# Side-chain swaps in a nanobody against a bacterial hydrolase

The target was a putative metal-dependent hydrolase from bacteria: MASVLVTDPRRPIGPLELPDPIRASDVARWIDEIEELPSNLRLLASQLEDDQLDVRYREGGWTVRQIVHHMADSHLNAFIRVKWALTEENPVIKDYDDRMWAELPDSTGACIGLSLDMLDTLHARWIELLVALTPTDLASPFQHPESGPTRIDATIGLYAWHGRHHLAQISALAHRQGWMAGAS

The starting nanobody, numbered sequentially along its chain, was: DVQLQESGGGSVQAGGSLTLSCTASGLDFFVPIMGWYRQAPGKERELIATITGRGRTRYKDSVQGRFIITRDNTGDNTKSTVTLQMNRLKPEDTAVYYCNTYNFVVNVDTWGQGTRVTVSS

Here is the predicted structure of the unmutated complex.
């Protein structure tokens, strides 16, 4: 237990590990997590002062502000990819360079409320889609140009983890810095 | 630390109803996914119902339509209460029922101490 306190800040909840095979109960739990992410991100962010948003979560890493905007960018791309997989036959999706996007002026400087609002509405629509998918839909494939073939069910697991991953990065930073309300 | 306070339970004849309640407190900086699990003697603990912070519910097939999970959160997000209304109970519903909160941010489940439900034929 004591050695667990020495946590890698880049991966505070560890790497993505998907079950094989993916079960319906896994997908149901992941959809719940995707649904809850925006409100919990907003609750966590509400604990931070504006200047704290510009602190990097680790040396060489993104600021909290960049992480919040990245989550909106990333999840928008995921939503679109799921729709392509449902409406086209095994499409090749376009990847994006998240490092380059995170350095754009809106990611480095914009009010995080813009991306928090985006995530609220995006995830609400995303959940309406995801809860309606059949087992055949969940098995629908697409091709990622770098990582190769994937399926919608695996994508749901990835983005449930992605939300937890980044939320944990922010939470761990806030805890280390003593910024949380319970730390006063 | 999250604390769970369960109430309800007891013995009932088949066809009867029971209500379980669970209040979670100490909810710092998250709105948990909450739910009820049960464990019958000699069986593994199984999910019965979940409810998200936004109110979306999921049920085990065998209880769908008979059990109703509801949730009430305080406005300051320090407490959440979930209620499981169990209708048309059957002897196979006999089990210890556990309240659960799931903090998905840190991947931590918190469990209640368990509430016995006995349904006699």
């Amino acid at each position: 237990m004591a050695s667990v306190l020495v946590t890698d800040p880049r991966r505070p909840i560890g790497p993505l590990e998907l079950p094989d095979p993916i079960r319906a109960s896994d997908v149901a739990r992941w959809i719940d997590e995707i649904e809850e992410l925006p409100s919990n991100l907003r609750l966590l962010a509400s604990q931070l002062e504006d200047d704290q948003l510009d602190v990097r979560y680790r040396e060489g890493g993104w600021t909290v502000r960049q992480i919040v905007h990245h989550m909106a960018d990333s999840h928008l791309n995921a939503f679109i990819r799921v729709k392509w997989a449902l409406t086209e036959e095994n499409p090749v999706i376009k990847d994006y360079d998240d490092r380059m996007w995170a350095e754009l002026p809106d990611s480095t400087g914009a009010c995080i409320g813009l991306s928090l609002d985006m995530l609220d509405t995006l995830h609400a629509r995303w959940i309406e889609l995801l809860v309606a998918l059949t087992p055949t839909d969940l098995a629908s494939p697409f091709q990622h140009p770098e990582s190769g073939p994937t399926r919608i069910d695996a994508t749901i697991g990835l983005y449930a983890w992605h939300g937890r991953h980044h939320l944990a990065q922010i939470s761990a930073l806030a805890h280390r810095q003593g910024w949380m309300a319970g730390a006063s | 630390d999250v604390q769970l306070q369960e109430s309800g339970g007891g013995s009932v004849q088949a066809g009867g109803s029971l209500t379980l309640s669970c209040t979670a407190s100490g909810l710092d900086f998250f709105v948990p996914i909450m739910g009820w699990y049960r464990q019958a003697p000699g069986k593994e603990r199984e999910l019965i119902a979940t409810i998200t912070g936004r109110g979306r519910t999921r049920y085990k097939d065998s209880v769908q339509g008979r059990f109703i999970i509801t949730r009430d959160n305080t406005g300051d997000n320090t407490k959440s209460t979930v209620t499981l209304q169990m209708n048309r109970l059957k002897p196979e519903d006999t089990a210890v029922y556990y309240c659960n909160t799931y903090n998905f941010v840190v991947n931590v489940d918190t469990w209640g101490q368990g509430t016995r439900v006995t349904v006699s034929s």

All structures and binding outcomes here came from computation, and none was measured.

Design 1. The binder bearing G53K was predicted to engage the target far less tightly than the starting design, which remained the running best. In the binder's CDR2 loop, K53 kept glycine's backbone hydrogen bond to target E36. Binder F30 gained contact with target L167, but binder R54 lost its salt bridge to target D120. Although lysine looks like a natural partner for a nearby glutamate, it formed no salt bridge, and its long, charged side chain may have disturbed its neighbor.

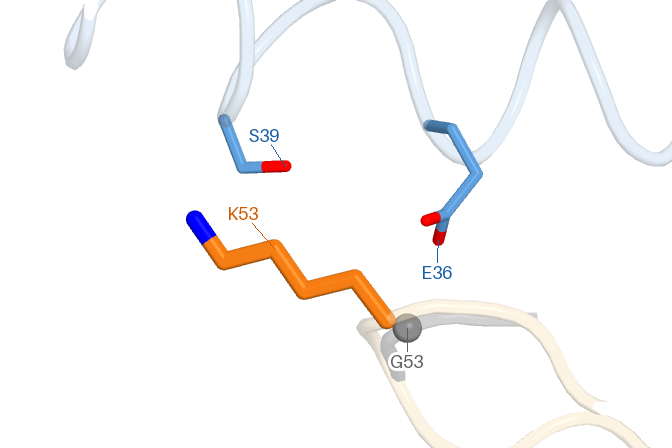
G53K is shown near target E36 and S39, with the old side chain in gray, the new one in orange and target residues in blue. In every panel, a dashed line is a polar contact in that particular model; the description keeps to bonds found in a majority of the models.

Design 2. In the G53Y/R58E/V105L variant, the modelled bond with the target was far weaker than in the running best. The binder could not be placed reliably, so its new contacts were unknown. Binder R58 had formed a salt bridge with target D32, which a glutamate would tend to repel, but the loss could not be assigned to any one swap.

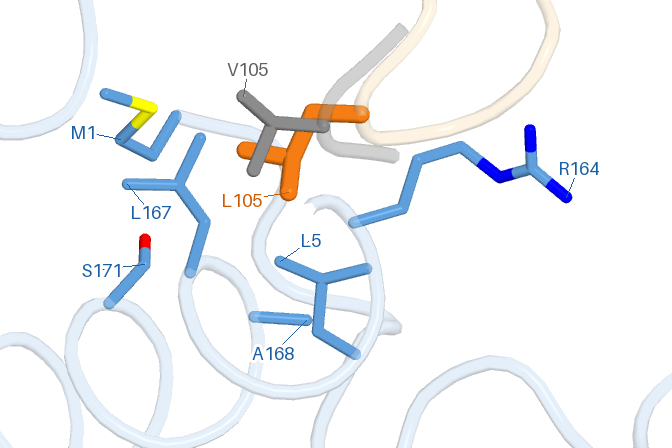
V105L is shown with target R164, L167, A168 and S171.

Design 3. V31I/R58L/Y102M was likely a large setback, and the prediction yielded no trustworthy complex. Binder V31 had bonded to target N40 through its backbone, as isoleucine could also do. Leucine, however, could not replace binder R58's salt bridge to target D32, and methionine lacked the hydroxyl of binder Y102, which had hydrogen-bonded to target E33. Removing partners for these acids may have been costly.

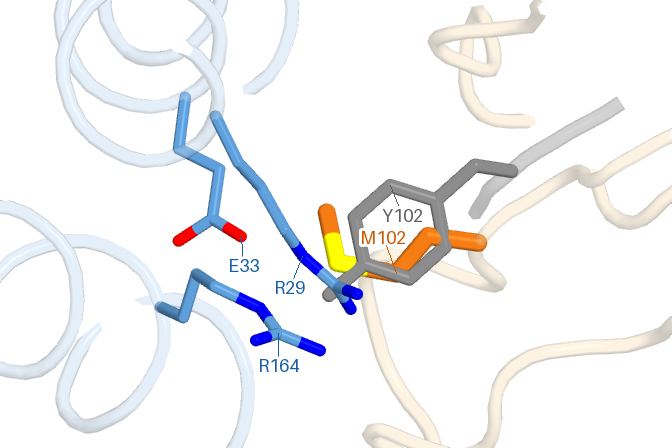
Y102M is shown with target R29, E33 and R164.

Design 4. What T52N did, basically, was sharply reduce predicted binding. Binder T52 had nestled against target D32, E35 and E36, with a hydrogen bond to E36. Asparagine hydrogen-bonded to D32 and E35 instead. Nearby, binder R54 lost its links to target E36 and D120, and binder R56 lost its salt bridge to target D32. This disturbance of CDR2 apparently outweighed new contacts made by binder F30 and Y37.

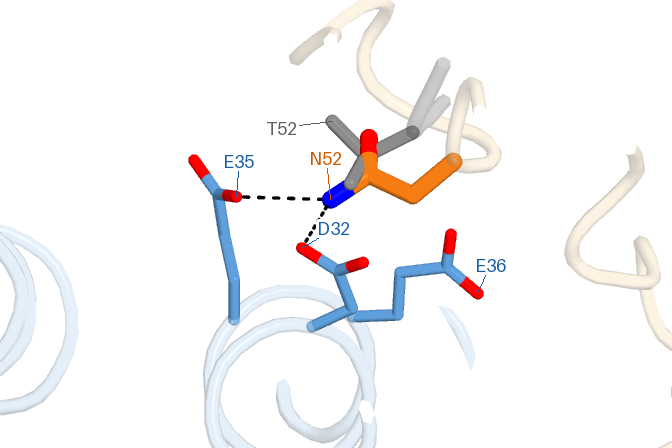
T52N is shown with target D32, E35 and E36.

Design 5. The binder bearing F29Y was predicted to engage the target more tightly than the running best, and it took over that role. This CDR1 residue lay against target Q47 and M180 both before and after the swap, so the contacts did not explain the gain. Tyrosine keeps the aromatic ring and adds a hydroxyl, which may have suited a partly polar site.

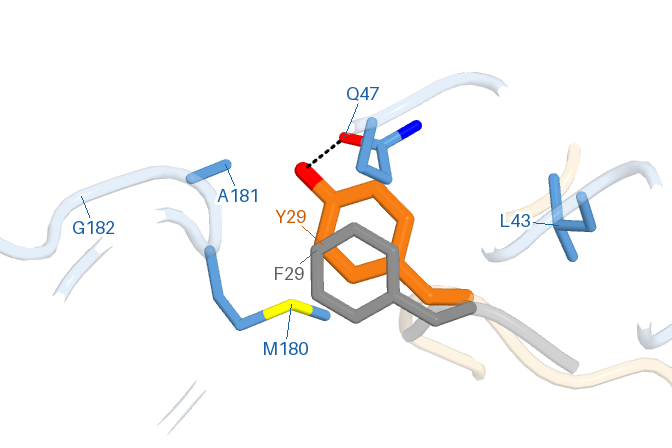
F29Y is shown with target L43, Q47 and M180.

Design 6. With G53R added to the F29Y binder, the computed bond with the target was far weaker than in the running best. Arginine only grazed target E36 and S39, without glycine's backbone hydrogen bond to E36. Binder T52 also let go of target E35, and binder I33 of target D32, although binder R58 gained packing there. As with lysine, a long, positive side chain seemed to unsettle the surrounding contacts.

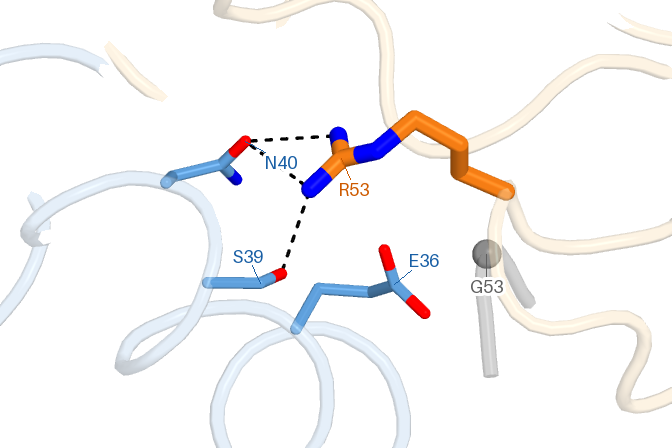
G53R is shown with target E36, S39 and N40.

Design 7. G53P/R58Q/F104N was likely a major setback, with no dependable binding arrangement predicted. Proline restricts the backbone and lacks an amide hydrogen, which could have compromised the bond to target E36. Glutamine removed the charge that had paired with target D32. In CDR3, asparagine replaced a broad ring that had rested on target E33, E36, N40 and R164. Any of these might have contributed.

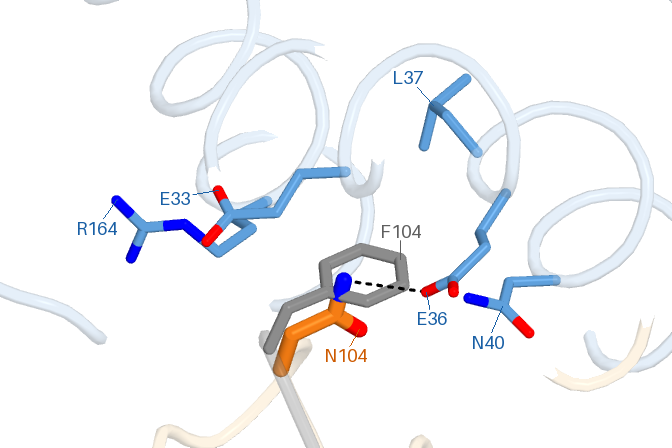
F104N is shown with target E33, E36, N40 and R164.

Design 8. In essence, F30Y/R54N/D109I greatly reduced predicted binding. Binder N54 kept the backbone hydrogen bond to target E36 but lost arginine's contacts with target E35, S39 and D120. Binder I109 gave up the salt bridge to target R29, and binder Y30 merely brushed target N40, where phenylalanine had packed. Binder T52 also lost hold of target E35. A new hydrogen bond from binder D28 to target H175 evidently did not compensate.

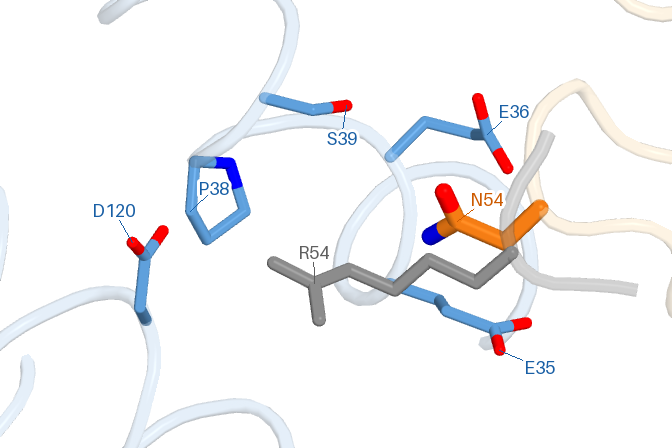
R54N is shown with target E35, E36, S39 and D120.

Design 9. The binder bearing V105E was expected to engage the target far less tightly than the running best. Glutamate retained valine's contact with target L167, reached target A168 and hydrogen-bonded to target S171. Meanwhile, binder T52, R54 and R56 lost interactions with target E35 or V131. Holding a charge against nonpolar side chains means shedding water, which probably cost more than the new hydrogen bond returned.

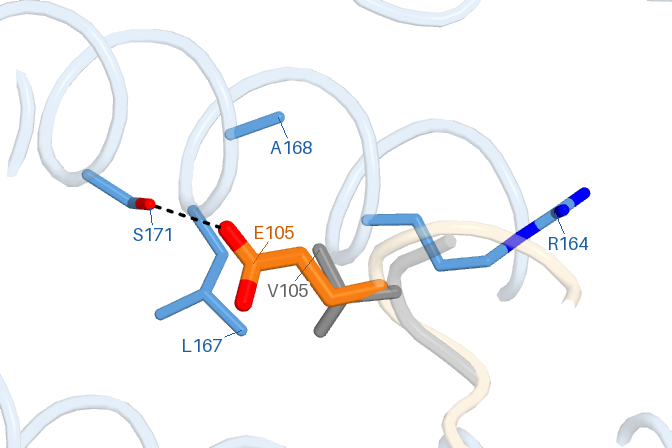
V105E is shown with target R164, L167, A168 and S171.

Design 10. In the R54G/F104S/V105D variant, the predicted bond with the target was much weaker than in the running best, and the binder's placement was uncertain. Glycine removed the side chain that had reached target D120, serine removed the ring lying across target E33 and E36, and aspartate put a charge where valine had met target L167. Each was a plausible liability, though their effects could not be separated.

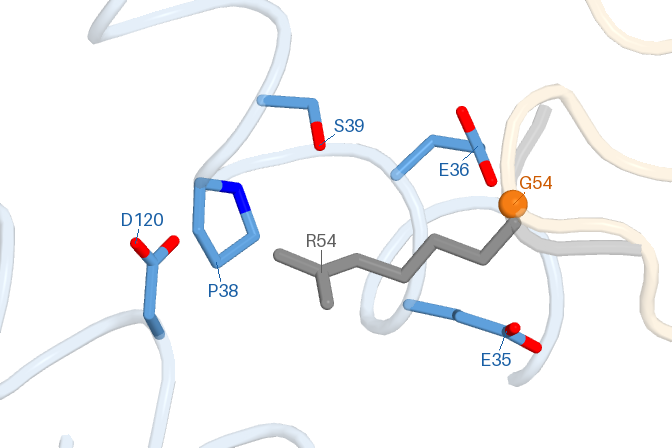
R54G is shown with target E35, E36, S39 and D120, with the variant laid onto the earlier design's pose.

Design 11. R56E was likely a severe setback, leaving no credible model of the complex. Binder R56 had formed salt bridges with target D32 and E35 while leaning on target V131. Because this swap came alone, it invited a simple inference: reversing the charge turned attraction to an acidic patch into repulsion.

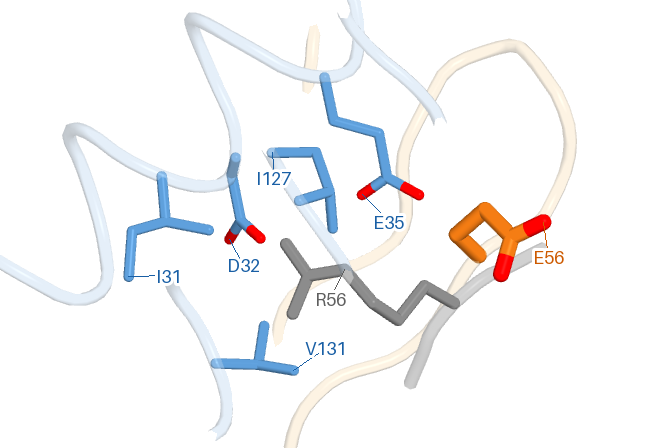
R56E is shown with target D32, E35 and V131.

Design 12. What F104L/V105L/N107G did, basically, was boost predicted binding, and these swaps joined F29Y in the running best. Binder L104 still lay against target E33 and E36, though no longer N40, while binder L105 covered target A168 as well as L167. The leucines also made new backbone hydrogen bonds to target R164. Binder G107 only skimmed that arginine, where asparagine had made no lasting contact. Glycine's flexibility may have helped CDR3 settle, but no swap could be credited alone.

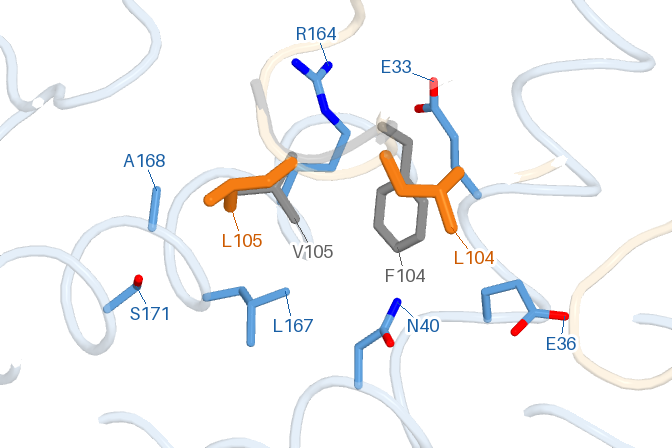
F104L/V105L is shown with target E33, E36, R164, L167 and A168.

Design 13. The binder bearing R56H was modelled as engaging the target far less tightly than the new running best. Histidine touched and hydrogen-bonded to target E35, but the salt bridges to target D32 and E35 disappeared, along with the contact with target V131. Together with R56E, this suggested that avoiding repulsion was not enough, and that the site favored arginine's reach and positive charge.

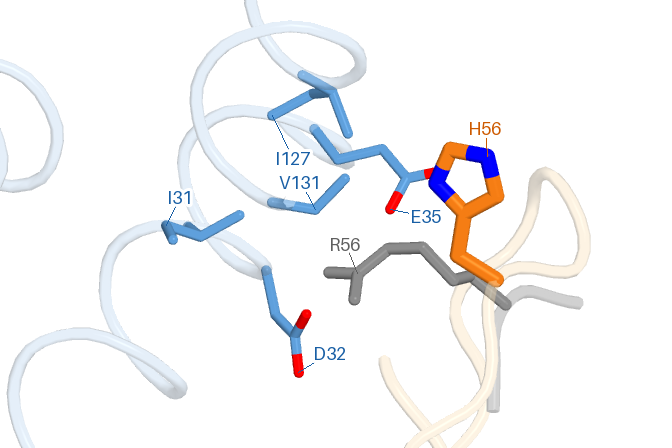
R56H is shown with target D32, E35, I127 and V131.

Design 14. In the G53H/N100Q/L104S variant, the computed bond with the target was far weaker than in the running best. Binder H53 lost the backbone hydrogen bond to target E36, and binder Q100 lost an already faint contact with target R29. Binder S104 touched target E33 and R164 but lacked leucine's packing against E36 and its backbone bond to R164. A looser grip on E36 from CDR2 and CDR3 together was one possible cause.

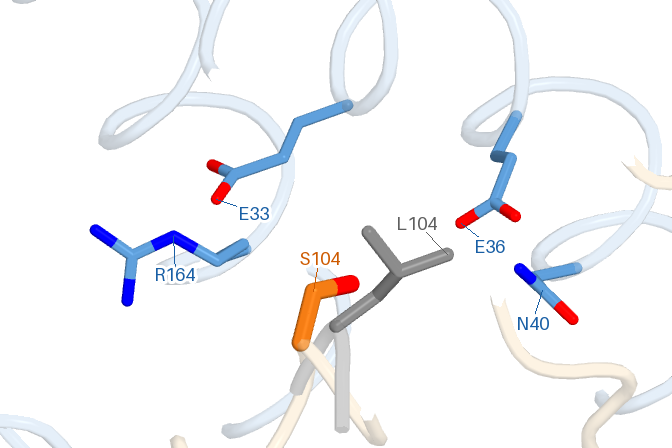
L104S is shown with target E33, E36, N40 and R164.

Design 15. I33M/T50F/G53N was likely an improvement in binding, and on that prediction it became the running best. Where binder I33 had touched only target D32, methionine stretched across target R29, D32, E33 and E36. Binder F50 turned a glancing contact with target D32 into steady packing, and binder N53 preserved the backbone hydrogen bond to target E36. In exchange, binder T52 withdrew from target D32 and E36, and binder Y102 lost its hydrogen bond to target E33. Broader packing may have paid for those losses. Asparagine was tolerated at position 53 in this company, but whether it helped was unknown.

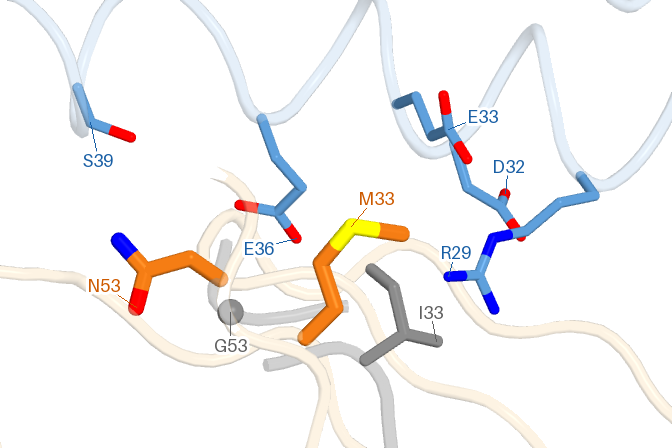
I33M/G53N is shown with target R29, D32, E33, E36 and S39.

Design 16. The net effect of M33V/T52H/L105Y was to reduce predicted binding steeply, and no convincing complex emerged. Valine lacked the reach of binder M33 along the target helix, histidine could have crowded binder T52's site beside target E35, and tyrosine may have been too large where binder L105 had fitted against target N40, L44 and L167. These remained inferences from the earlier structure.

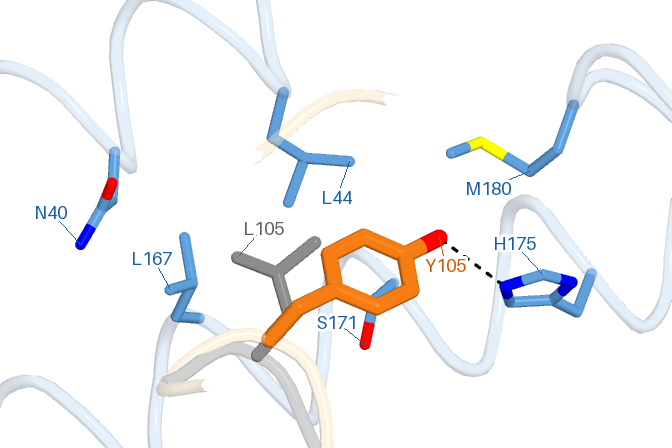
L105Y is shown with target N40, L44, L167 and S171.

Design 17. The binder bearing Y29W/T52Y/R58F was predicted to engage the target far less tightly than the running best, and its position on the target was unresolved. Tryptophan enlarged the ring beside target Q47 and M180, tyrosine replaced a compact partner of target E35, and phenylalanine could not form a salt bridge with target D32. Crowding, lost charge or both could have been responsible.

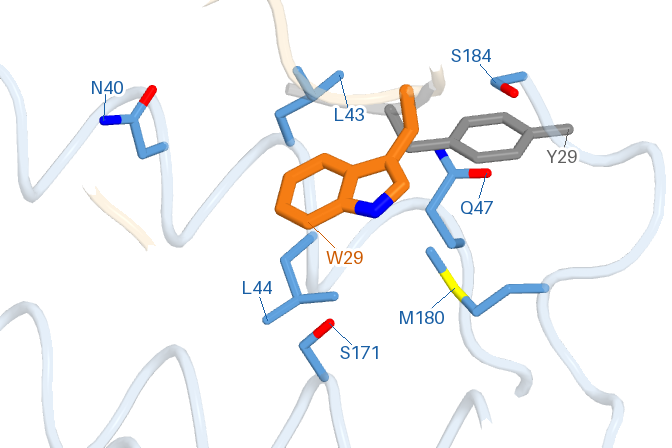
Y29W is shown with target L43, L44, Q47 and M180.

The overall best was design 15, which carried F29Y/I33M/T50F/G53N/F104L/V105L/N107G. Its interface was modelled with confidence, and its predicted binding was far better than that of the starting design.

Its sequence was: DVQLQESGGGSVQAGGSLTLSCTASGLDYFVPMMGWYRQAPGKERELIAFITNRGRTRYKDSVQGRFIITRDNTGDNTKSTVTLQMNRLKPEDTAVYYCNTYNLLVGVDTWGQGTRVTVSS

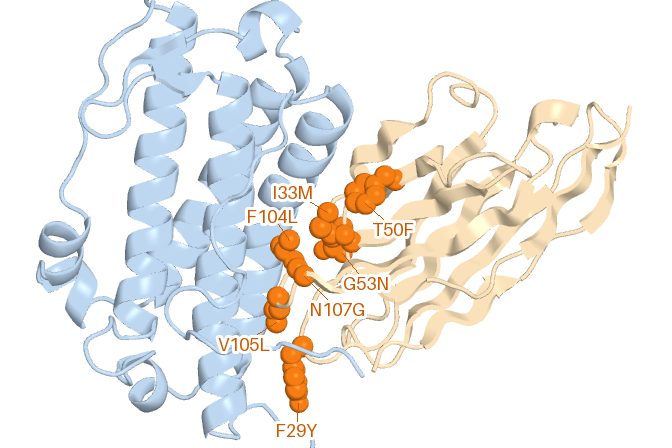
The whole final complex is shown with the target in pale blue, the binder in pale orange and the side chains that differ from the start as orange spheres.

The predictions favored a binder that met the target's acidic helix, around D32, E33, E35 and E36, with well-placed positive charge and close packing. The clearest preference was for arginine at binder position 56, bridging target D32 and E35. Binder R58 also paired with target D32, and every design replacing it fared poorly, though always alongside other swaps. Close by, the favored binder had a small threonine at 52 and a residue at 53 that preserved the backbone bond to target E36 without adding charge. Binder M33 and F50, introduced together with N53, supplied hydrophobic bulk against the helix, while binder Y102 rested on target R29.

Elsewhere, the predictions favored tyrosine at binder position 29, against target Q47 and M180, and retained the backbone bond from binder V31 to target N40. They also favored medium-sized hydrophobic side chains at binder positions 104 and 105, introduced together with G107. In the best design these leucines spanned the surface from target E33 and E36 to L44 and L167.

The changes to avoid, on the evidence of single swaps, were glutamate or histidine at binder position 56, lysine or arginine at 53, asparagine at 52 and glutamate at 105. Combined swaps also argued, less directly, against large rings at 52 and small polar residues at 104. Positive charge appeared useful where it could reach a target acid without disturbing the contacts around it.